# A nanobody on the helical face of a fungal ShKT-domain protein

The binder covers a largely helical surface of its target, where greasy patches sit among charged side chains. The target is an ShKT domain-containing protein from Dothideomycetes, and the binder is a nanobody. All structures and binding outcomes described here came from a structure prediction model; none was measured.

Target sequence: MCFFECYKFSCRDWKWGNFKQHCNREYRIGETCGMKMIFCTIDLPDKCAFCEKIEKKLRRREKAMSDRARWLQEPHRFKASIEKAAEDIMTLEREIASIQAEKDRRYQNVGNTKRSG

Starting nanobody sequence: QVQLVESGGGLVQAGGSLTLSCVASGRTSSIVITGWFRQAPGKEREFVAAINSPFGGTNYADSVKGRFTISRDDAKNTVYLQMNSLKPEETAVYYCAAARYPVSSTDPEYYDYWGQGTQVTVSS

Predicted starting complex, target first:
């Protein structure tokens, strides 16, 4: 086990930071233990880049949803607008899902945090 | 922000059916997922079903697949849970919940808004 810094974003996602210290097993016998341990946690004031992108697209989705809901009160009058809004919503949902999947790949490949203090 | 009100709970005999309704009001365009959870006395809240708004799919707990159907009426801002072939062990308070983020639909921690619940009692 080797000790690393942990950066924690305001969105509660985190990533590994700088290497700080070898464990005794790795130091003495030259073998890596293959695990990462938290040396210290550094709180970052911003959301991670993935969460910022997702939030921006969710705001655009919310606007499209609101517009579509309004136009559905008179569907014969706003058929083209309703169809465009539906296409925009579906596109935004696919983009958000893609960003979420990439976030999960990158952050889920980092070692587990120990919960005891 | 978003208010959720459940209705349609009540007393039903085993093998019977009920339809639960969840009406959303307020900032409903922000909702990505609407789900149903249930909690029996002395037990933890458990996932029942979820639906992505407006074009996403559905997800069901294994214990209810084939018997329960979640559906949505966008014009009424209402999500329905059709419960068929009810069993006595499905007696619980049923909660509607809504999430703003496309995260795991089965985890109650990811749901931002919760209703007050509706009691479902299945007699033998």
């Amino acid at each position: 086990m080797c000790f690393f810094e942990c950066y924690k974003f305001s969105c509660r996602d985190w990533k590994w930071g700088n290497f700080k210290q070898h464990c005794n097993r790795e130091y003495r016998i030259g073998e890596t233990c293959g695990m990462k341990m938290i040396f210290c946690t550094i709180d970052l004031p911003d959301k991670c880049a993935f969460c910022e992108k997702i939030e921006k697209k969710l705001r655009r989705r919310e606007k499209a949803m609101s517009d579509r809901a309004r136009w559905l009160q008179e569907p014969h009058r706003f058929k083209a607008s309703i169809e465009k809004a539906a296409e925009d919503i579906m596109t935004l949902e696919r983009e958000i899902a893609s960003i979420q999947a990439e976030k999960d790949r990158r952050y889920q490949n980092v070692g587990n945090t120990k919960r005891s203090g | 922000q978003v208010q959720l009100v459940e209705s349609g709970g009540g007393l039903v005999q085993a093998g019977g059916s009920l339809t639960l309704s969840c009406v959303a009001s307020g900032r409903t365009s922000s909702i990505v997922i609407t789900g149903w959870f249930r909690q029996a006395p002395g037990k933890e809240r458990e996932f029942v079903a979820a639906i992505n708004s407006p074009f996403g799919g559905t997800n069901y707990a294994d214990s209810v697949k084939g018997r329960f159907t979640i559906s949505r009426d966008d014009a009424k801002n209402t999500v329905y849970l059709q419960m068929n072939s009810l069993k006595p062990e499905e007696t619980a308070v049923y909660y509607c919940a809504a999430a703003r983020y496309p995260v795991s639909s089965t985890d109650p921690e990811y749901y931002d808004y919760w209703g007050q619940g509706t009691q479902v009692t299945v007699s033998s």

Residues are numbered sequentially along each chain. In the starting model, the nanobody's CDR1 lay over the target's E62, M65 and S66. Its R27 formed a salt bridge with E62, and the S29 side chain hydrogen-bonded to the backbone of S66. In CDR2, P54 and F55 covered a patch including M65, I89 and M90, while the backbone of S53 hydrogen-bonded to R61. In CDR3, Y101 rested on I54 and L58, and P102 on I96. Each candidate below is compared with the best design so far.

## 1. S53F, P54F, R100P and S104Y

Incorporating S to F at position 53, P to F at 54, R to P at 100 and S to Y at 104 was predicted to reduce affinity by a large margin, so the starting design stayed in place. S53 had offered R61 a backbone hydrogen bond and P54 had covered M65 and I89, whereas R100 and S104 contributed little. The model found no reliable placement for the candidate. Two adjacent phenylalanines may simply have been too bulky for this part of CDR2.

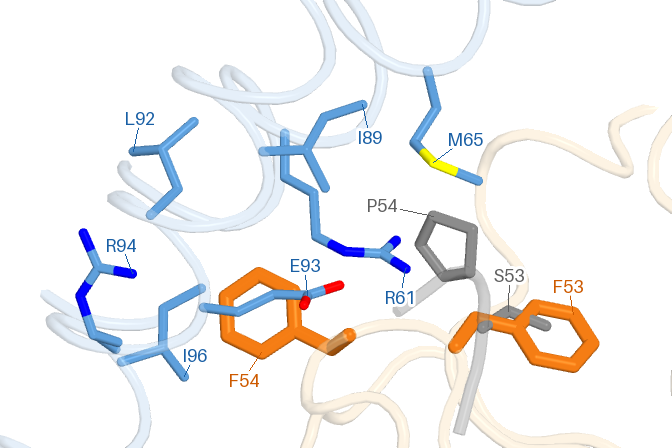
The S53F and P54F mutations laid onto the earlier pose, with old side chains gray, new ones orange and target residues blue, including R61, M65 and I89. Throughout, dashed lines are the polar contacts of just the one model drawn; some don't hold up in repeat predictions, and the text doesn't count them.

## 2. P54V and Y110N

The candidate with P to V at position 54 and Y to N at 110 was scored, and the predicted verdict was detrimental, a plain loss. The best design so far was unchanged. P54 had packed against M65 and I89; Y110, in CDR3, had no steady partner on the target. Valine is also nonpolar and of modest size, so the contacts do not explain the result, and the new pose was too uncertain to help.

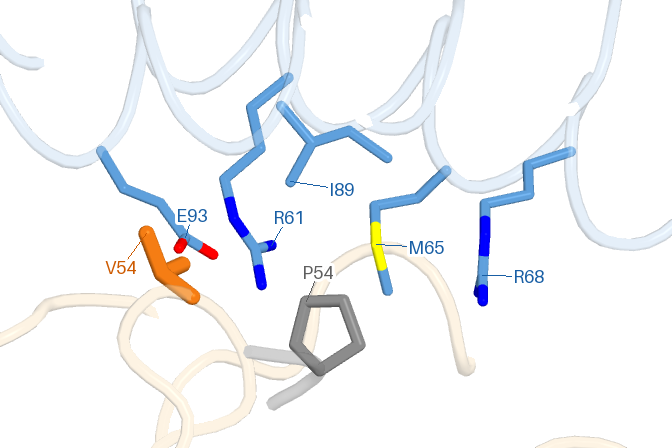
The P54V mutation laid onto the earlier pose, near target residues M65 and I89.

## 3. P54V and F55L

The predicted outcome of P to V at position 54 with F to L at 55 was no real change in binding to the target, and the best design so far was kept. V54 held M65 and I89 and added M90. L55 kept only M90, giving up R68, A86 and I89, and the backbone hydrogen bond from S53 to R61 disappeared. Leucine's smaller side chain probably accounts for the narrower coverage at 55, which V54 may have partly offset.

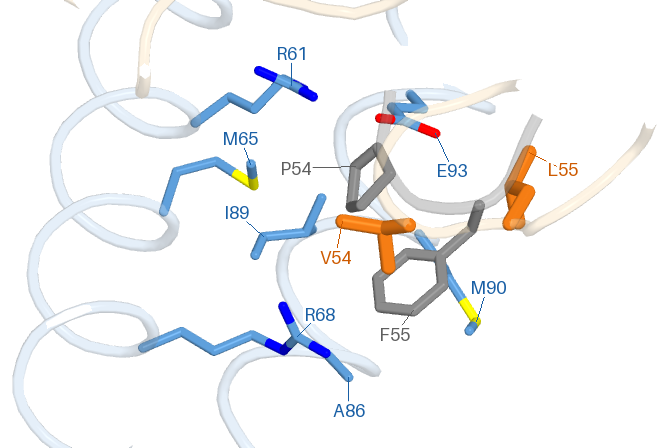
The P54V and F55L mutations near target residues M65, A86, I89 and M90.

## 4. S29F and P102H

Incorporating S to F at position 29 and P to H at 102 was predicted to reduce affinity greatly; the best design so far remained the start. S29 had touched M65 and S66 and hydrogen-bonded to the S66 backbone through its side chain, while P102 had sat against I96. No dependable pose emerged. Phenylalanine cannot replace serine's side-chain hydrogen bond, which may be part of the problem, though the change at 102 could have contributed as well.

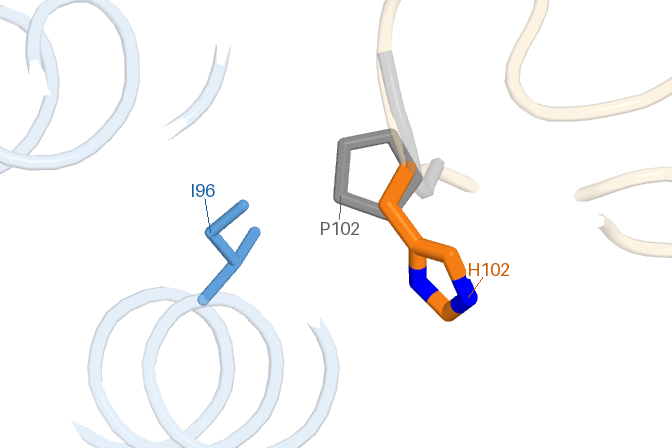
The P102H mutation laid onto the earlier pose, beside target residue I96.

## 5. S30L and Y101D

The candidate carrying S to L at position 30 and Y to D at 101 was scored, with a strongly detrimental predicted verdict. It was not carried forward. S30, in CDR1, had rested against E62, and Y101 had covered I54 and L58. The model could not place the altered binder with confidence. A likely reason is that aspartate brought a negative charge to a nonpolar patch that tyrosine's ring had covered.

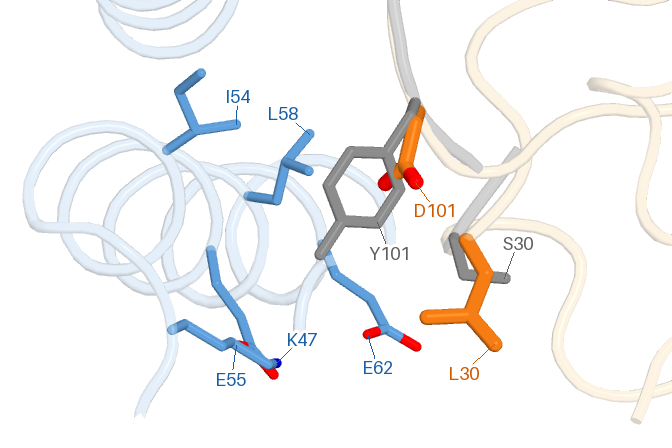
The S30L and Y101D mutations laid onto the earlier pose, near target residues I54, L58 and E62.

## 6. S29R and Y101R

The predicted outcome of S to R at position 29 with Y to R at 101 was a large loss of binding to the target, leaving the best design so far as it was. These positions had supplied the contacts with M65 and S66 and with I54 and L58, respectively. Again the new interface was unresolved. Arginine at 101 would set a positive charge against the same nonpolar pair, which probably suits it no better than a negative one.

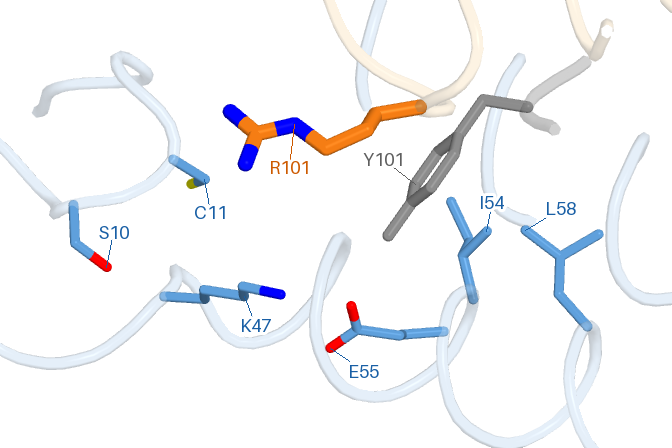
The Y101R mutation near target residues I54 and L58.

## 7. R27H, S29W, S30E and F55R

Incorporating R to H at position 27, S to W at 29, S to E at 30 and F to R at 55 was predicted to reduce affinity severely, and the starting design was retained. R27 had paired with E62, S29 with S66, and S30 had also lain against E62; F55 had spanned R68, A86, I89 and M90. No trustworthy pose was found. Like charges may have been brought together, with E30 near the target's E62 and R55 near its R68.

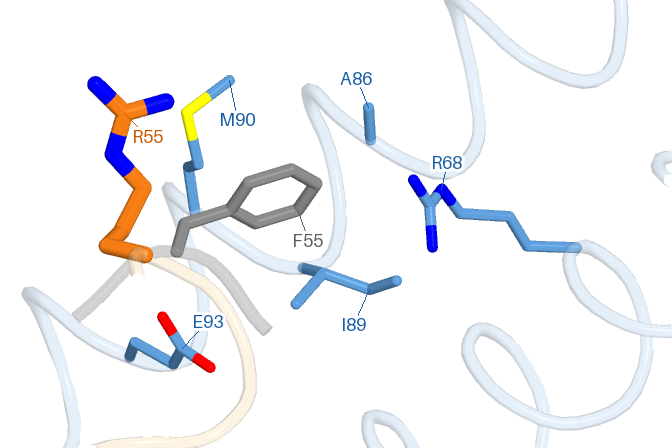
The F55R mutation laid onto the earlier pose, near target residues R68, A86, I89 and M90.

## 8. S29H, S53A, P54V and Y101A

The candidate with S to H at position 29, S to A at 53, P to V at 54 and Y to A at 101 was scored, and the predicted verdict was beneficial, a plain gain. It became the best design so far.

The whole pose shifted. H29 touched E62 and M65 and hydrogen-bonded to both the backbone and the side chain of S66. V54 moved onto R61, E93 and I96, F55 gained A97 while leaving A86 and I89, V32 reached L58, and Y110 met R12. In exchange, A53 and A101 made only slight contact, and I31 lost its backbone hydrogen bond to R61. Histidine's ability to pack and hydrogen-bond at once may have helped, but the four mutations cannot be separated.

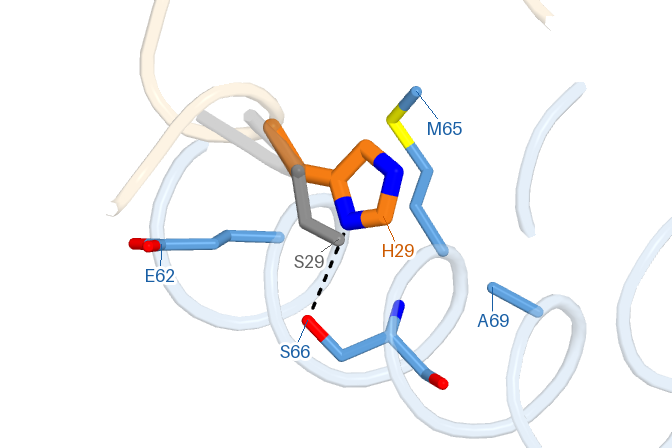
The S29H mutation near target residues E62, M65 and S66.

## 9. R27M and Y110D

The predicted outcome of R to M at position 27 with Y to D at 110 was a large loss of binding to the target, so the design from trial 8 stood. R27 had held its salt bridge with E62, and Y110 had packed against R12. The model gave no reliable new arrangement. Uncharged methionine cannot form that salt bridge, a plausible cause. Aspartate's charge should in principle suit R12, so its part in the loss is unclear.

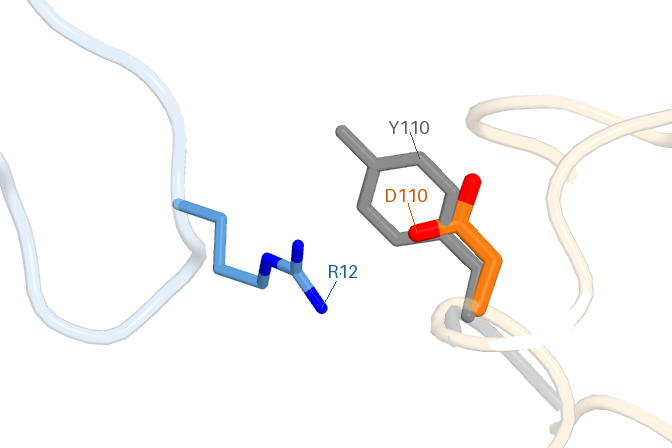
The Y110D mutation laid onto the earlier pose, beside target residue R12.

## 10. I31L and E109K

Incorporating I to L at position 31 and E to K at 109 was predicted to reduce affinity sharply, and the best design so far was kept. Here the new contacts could be read. Residue 31 brushed R61 before and after. E109, in CDR3, had made a salt bridge and a backbone hydrogen bond with R12; K109 kept only the latter. Lysine puts a positive charge beside the target's positive arginine, the likeliest source of the loss.

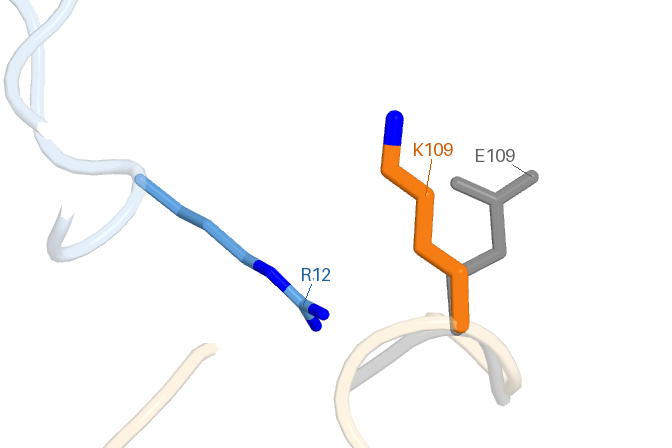
The E109K mutation beside target residue R12.

## 11. R27K and P102W

The candidate with R to K at position 27 and P to W at 102 was scored, and the predicted verdict was heavily detrimental. The best design so far did not change. R27 had paired with E62, and P102, since the shift in pose, had rested on I54 and Q100. No clear pose followed. Lysine keeps the positive charge, so loss of charge is not the explanation; tryptophan's bulk at 102 may be, though the pair was not tested separately.

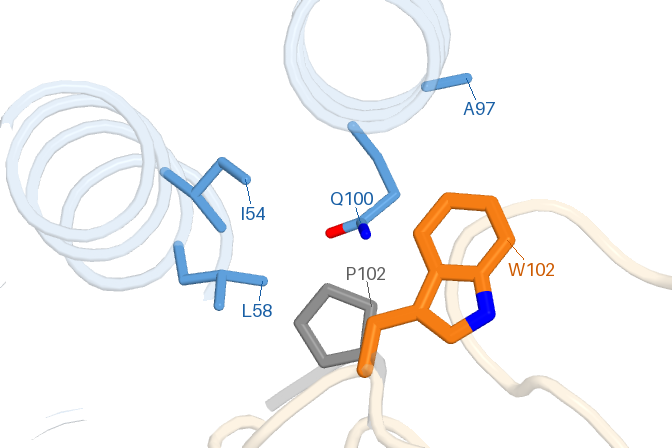
The P102W mutation laid onto the earlier pose, near target residues I54 and Q100.

## 12. P102I and Y110N

The predicted outcome of P to I at position 102 with Y to N at 110 was a plain gain in binding to the target, and this candidate became the best design so far. I102 touched I96, Q100 and R115, where proline had met I54 and Q100. N110 replaced tyrosine's packing on R12 with a hydrogen bond, and the A53 backbone now hydrogen-bonded to R61. Isoleucine's flexible nonpolar side chain and asparagine's polarity both seem suited to their new neighbors, but their shares are unknown.

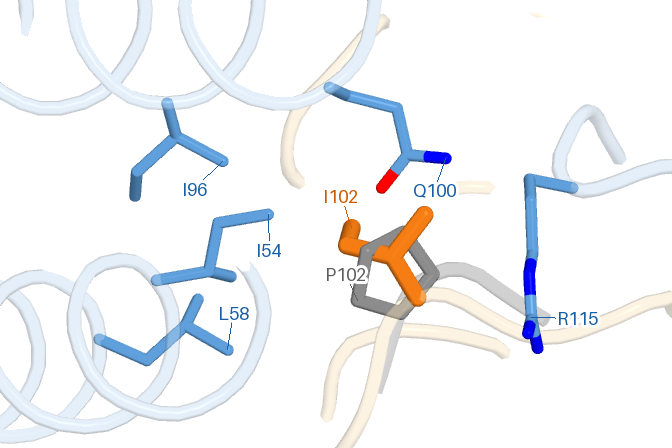
The P102I mutation near target residues I96, Q100 and R115.

## 13. T58S and S105Q

Incorporating T to S at position 58 and S to Q at 105 was predicted not to alter affinity appreciably, so the best design so far was retained. T58, in CDR2, had just grazed G117 near the target's C-terminal end, and S105, in CDR3, had packed against the same glycine. Both contacts vanished. Since little changed overall, these small contacts at the edge probably contributed little.

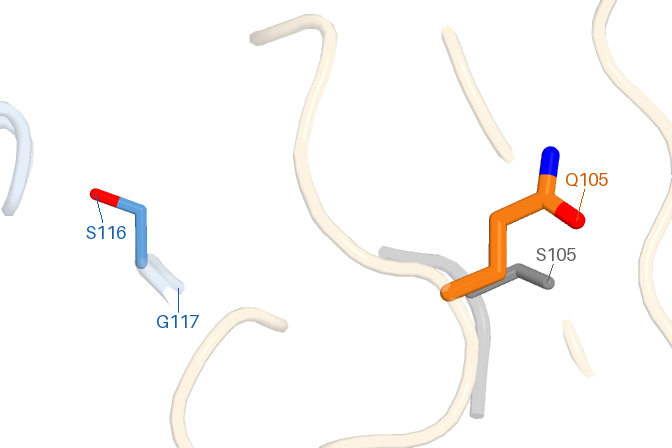
The S105Q mutation near target residues S116 and G117.

## 14. A53E, N59R, V103P and S104A

The candidate with A to E at position 53, N to R at 59, V to P at 103 and S to A at 104 was scored, with a strongly detrimental predicted verdict. It was set aside. A53 and N59 had made backbone hydrogen bonds, to R61 and G117 respectively, while V103 and S104 had only light contact around R115. The model lost a dependable pose. Arginine at 59 added positive charge near a target tail already carrying K114 and R115, one possible reason among four changes.

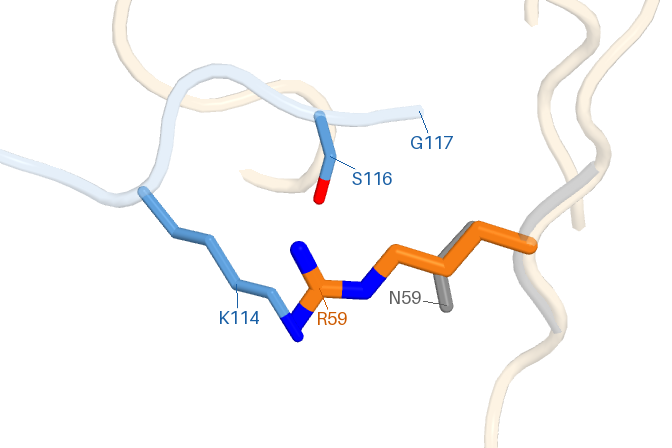
The N59R mutation laid onto the earlier pose, near target residues K114, S116 and G117.

## 15. F55L and N59S

The predicted outcome of F to L at position 55 with N to S at 59 was a plain gain in binding to the target, making this the best design so far. L55 kept I96 and A97 but released Q100. S59 lost the backbone-to-backbone hydrogen bond with G117, while neighboring V54 gained L58 and gave up E93. The smaller leucine may have let CDR2 settle more closely on the nonpolar surface, though the effect of N59S was not isolated.

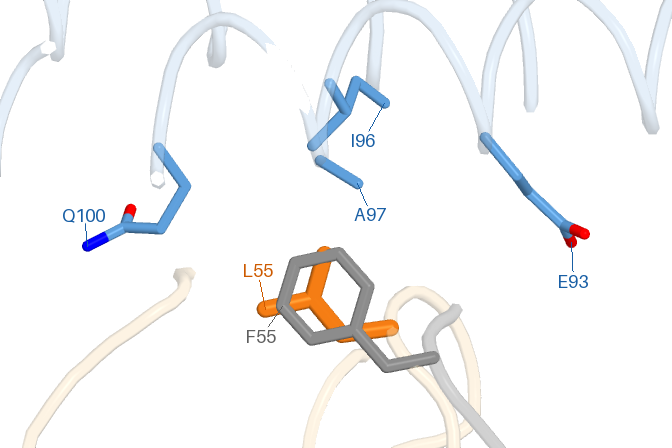
The F55L mutation near target residues I96, A97 and Q100.

## 16. V54F and N110Q

Incorporating V to F at position 54 and N to Q at 110 was predicted to reduce affinity by a large margin, and the best design so far held. V54 had nestled against L58, R61 and I96, and N110 had hydrogen-bonded to R12. Neither replacement could be placed reliably. Phenylalanine may be too large for the space valine filled, while glutamine's extra length could have disturbed the contact with R12.

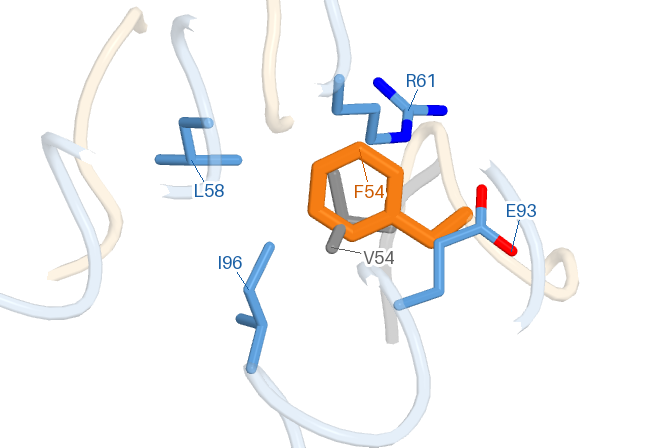
The V54F mutation laid onto the earlier pose, near target residues L58, R61 and I96.

## The final design and what this target wants

The overall best was the candidate from trial 15, predicted to bind far better than the start.

Final nanobody sequence: QVQLVESGGGLVQAGGSLTLSCVASGRTHSIVITGWFRQAPGKEREFVAAINAVLGGTSYADSVKGRFTISRDDAKNTVYLQMNSLKPEETAVYYCAAARAIVSSTDPENYDYWGQGTQVTVSS

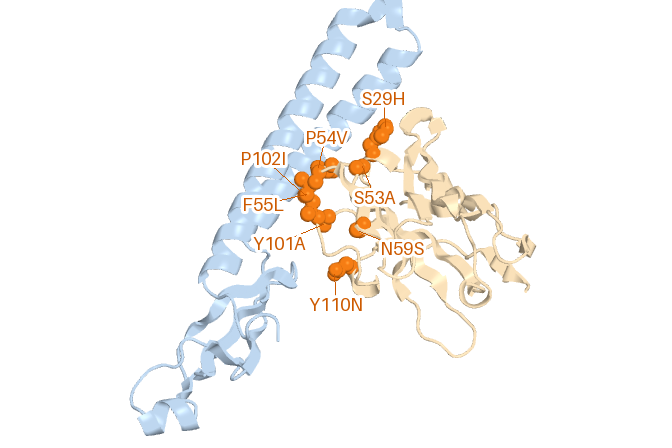
The whole final complex, with the target pale blue, the binder pale orange and the side chains that differ from the start shown as orange spheres.

The predictions favor a binder that joins a nonpolar center to a charged and polar rim. At the center, V32, V54 and L55 cover the target's L58, I96 and A97, with I102 against Q100. These positions seem to want compact nonpolar side chains. Phenylalanine at 54 appeared in two heavily losing candidates, and tryptophan or histidine at 102 in one each, always alongside other mutations.

In CDR1, the predictions favor keeping R27 opposite E62: histidine, methionine and lysine there all coincided with large losses, though never alone. Position 29 appears to suit histidine, which touches E62 and M65 and hydrogen-bonds to S66; phenylalanine, arginine and tryptophan fared badly in company. At 53, a small residue whose backbone reaches R61 was enough.

The target's R12 calls for acidic and polar partners. D107 and E109 form salt bridges with it, and N110 adds a hydrogen bond. Lysine at 109 is best avoided, and aspartate and glutamine at 110 both featured in losing pairs.

At 101, either charge accompanied a large loss, whereas alanine was tolerated in a winning combination. Contacts with G117 look expendable. Because mutations were always made together, these preferences are best treated as hypotheses to test one position at a time.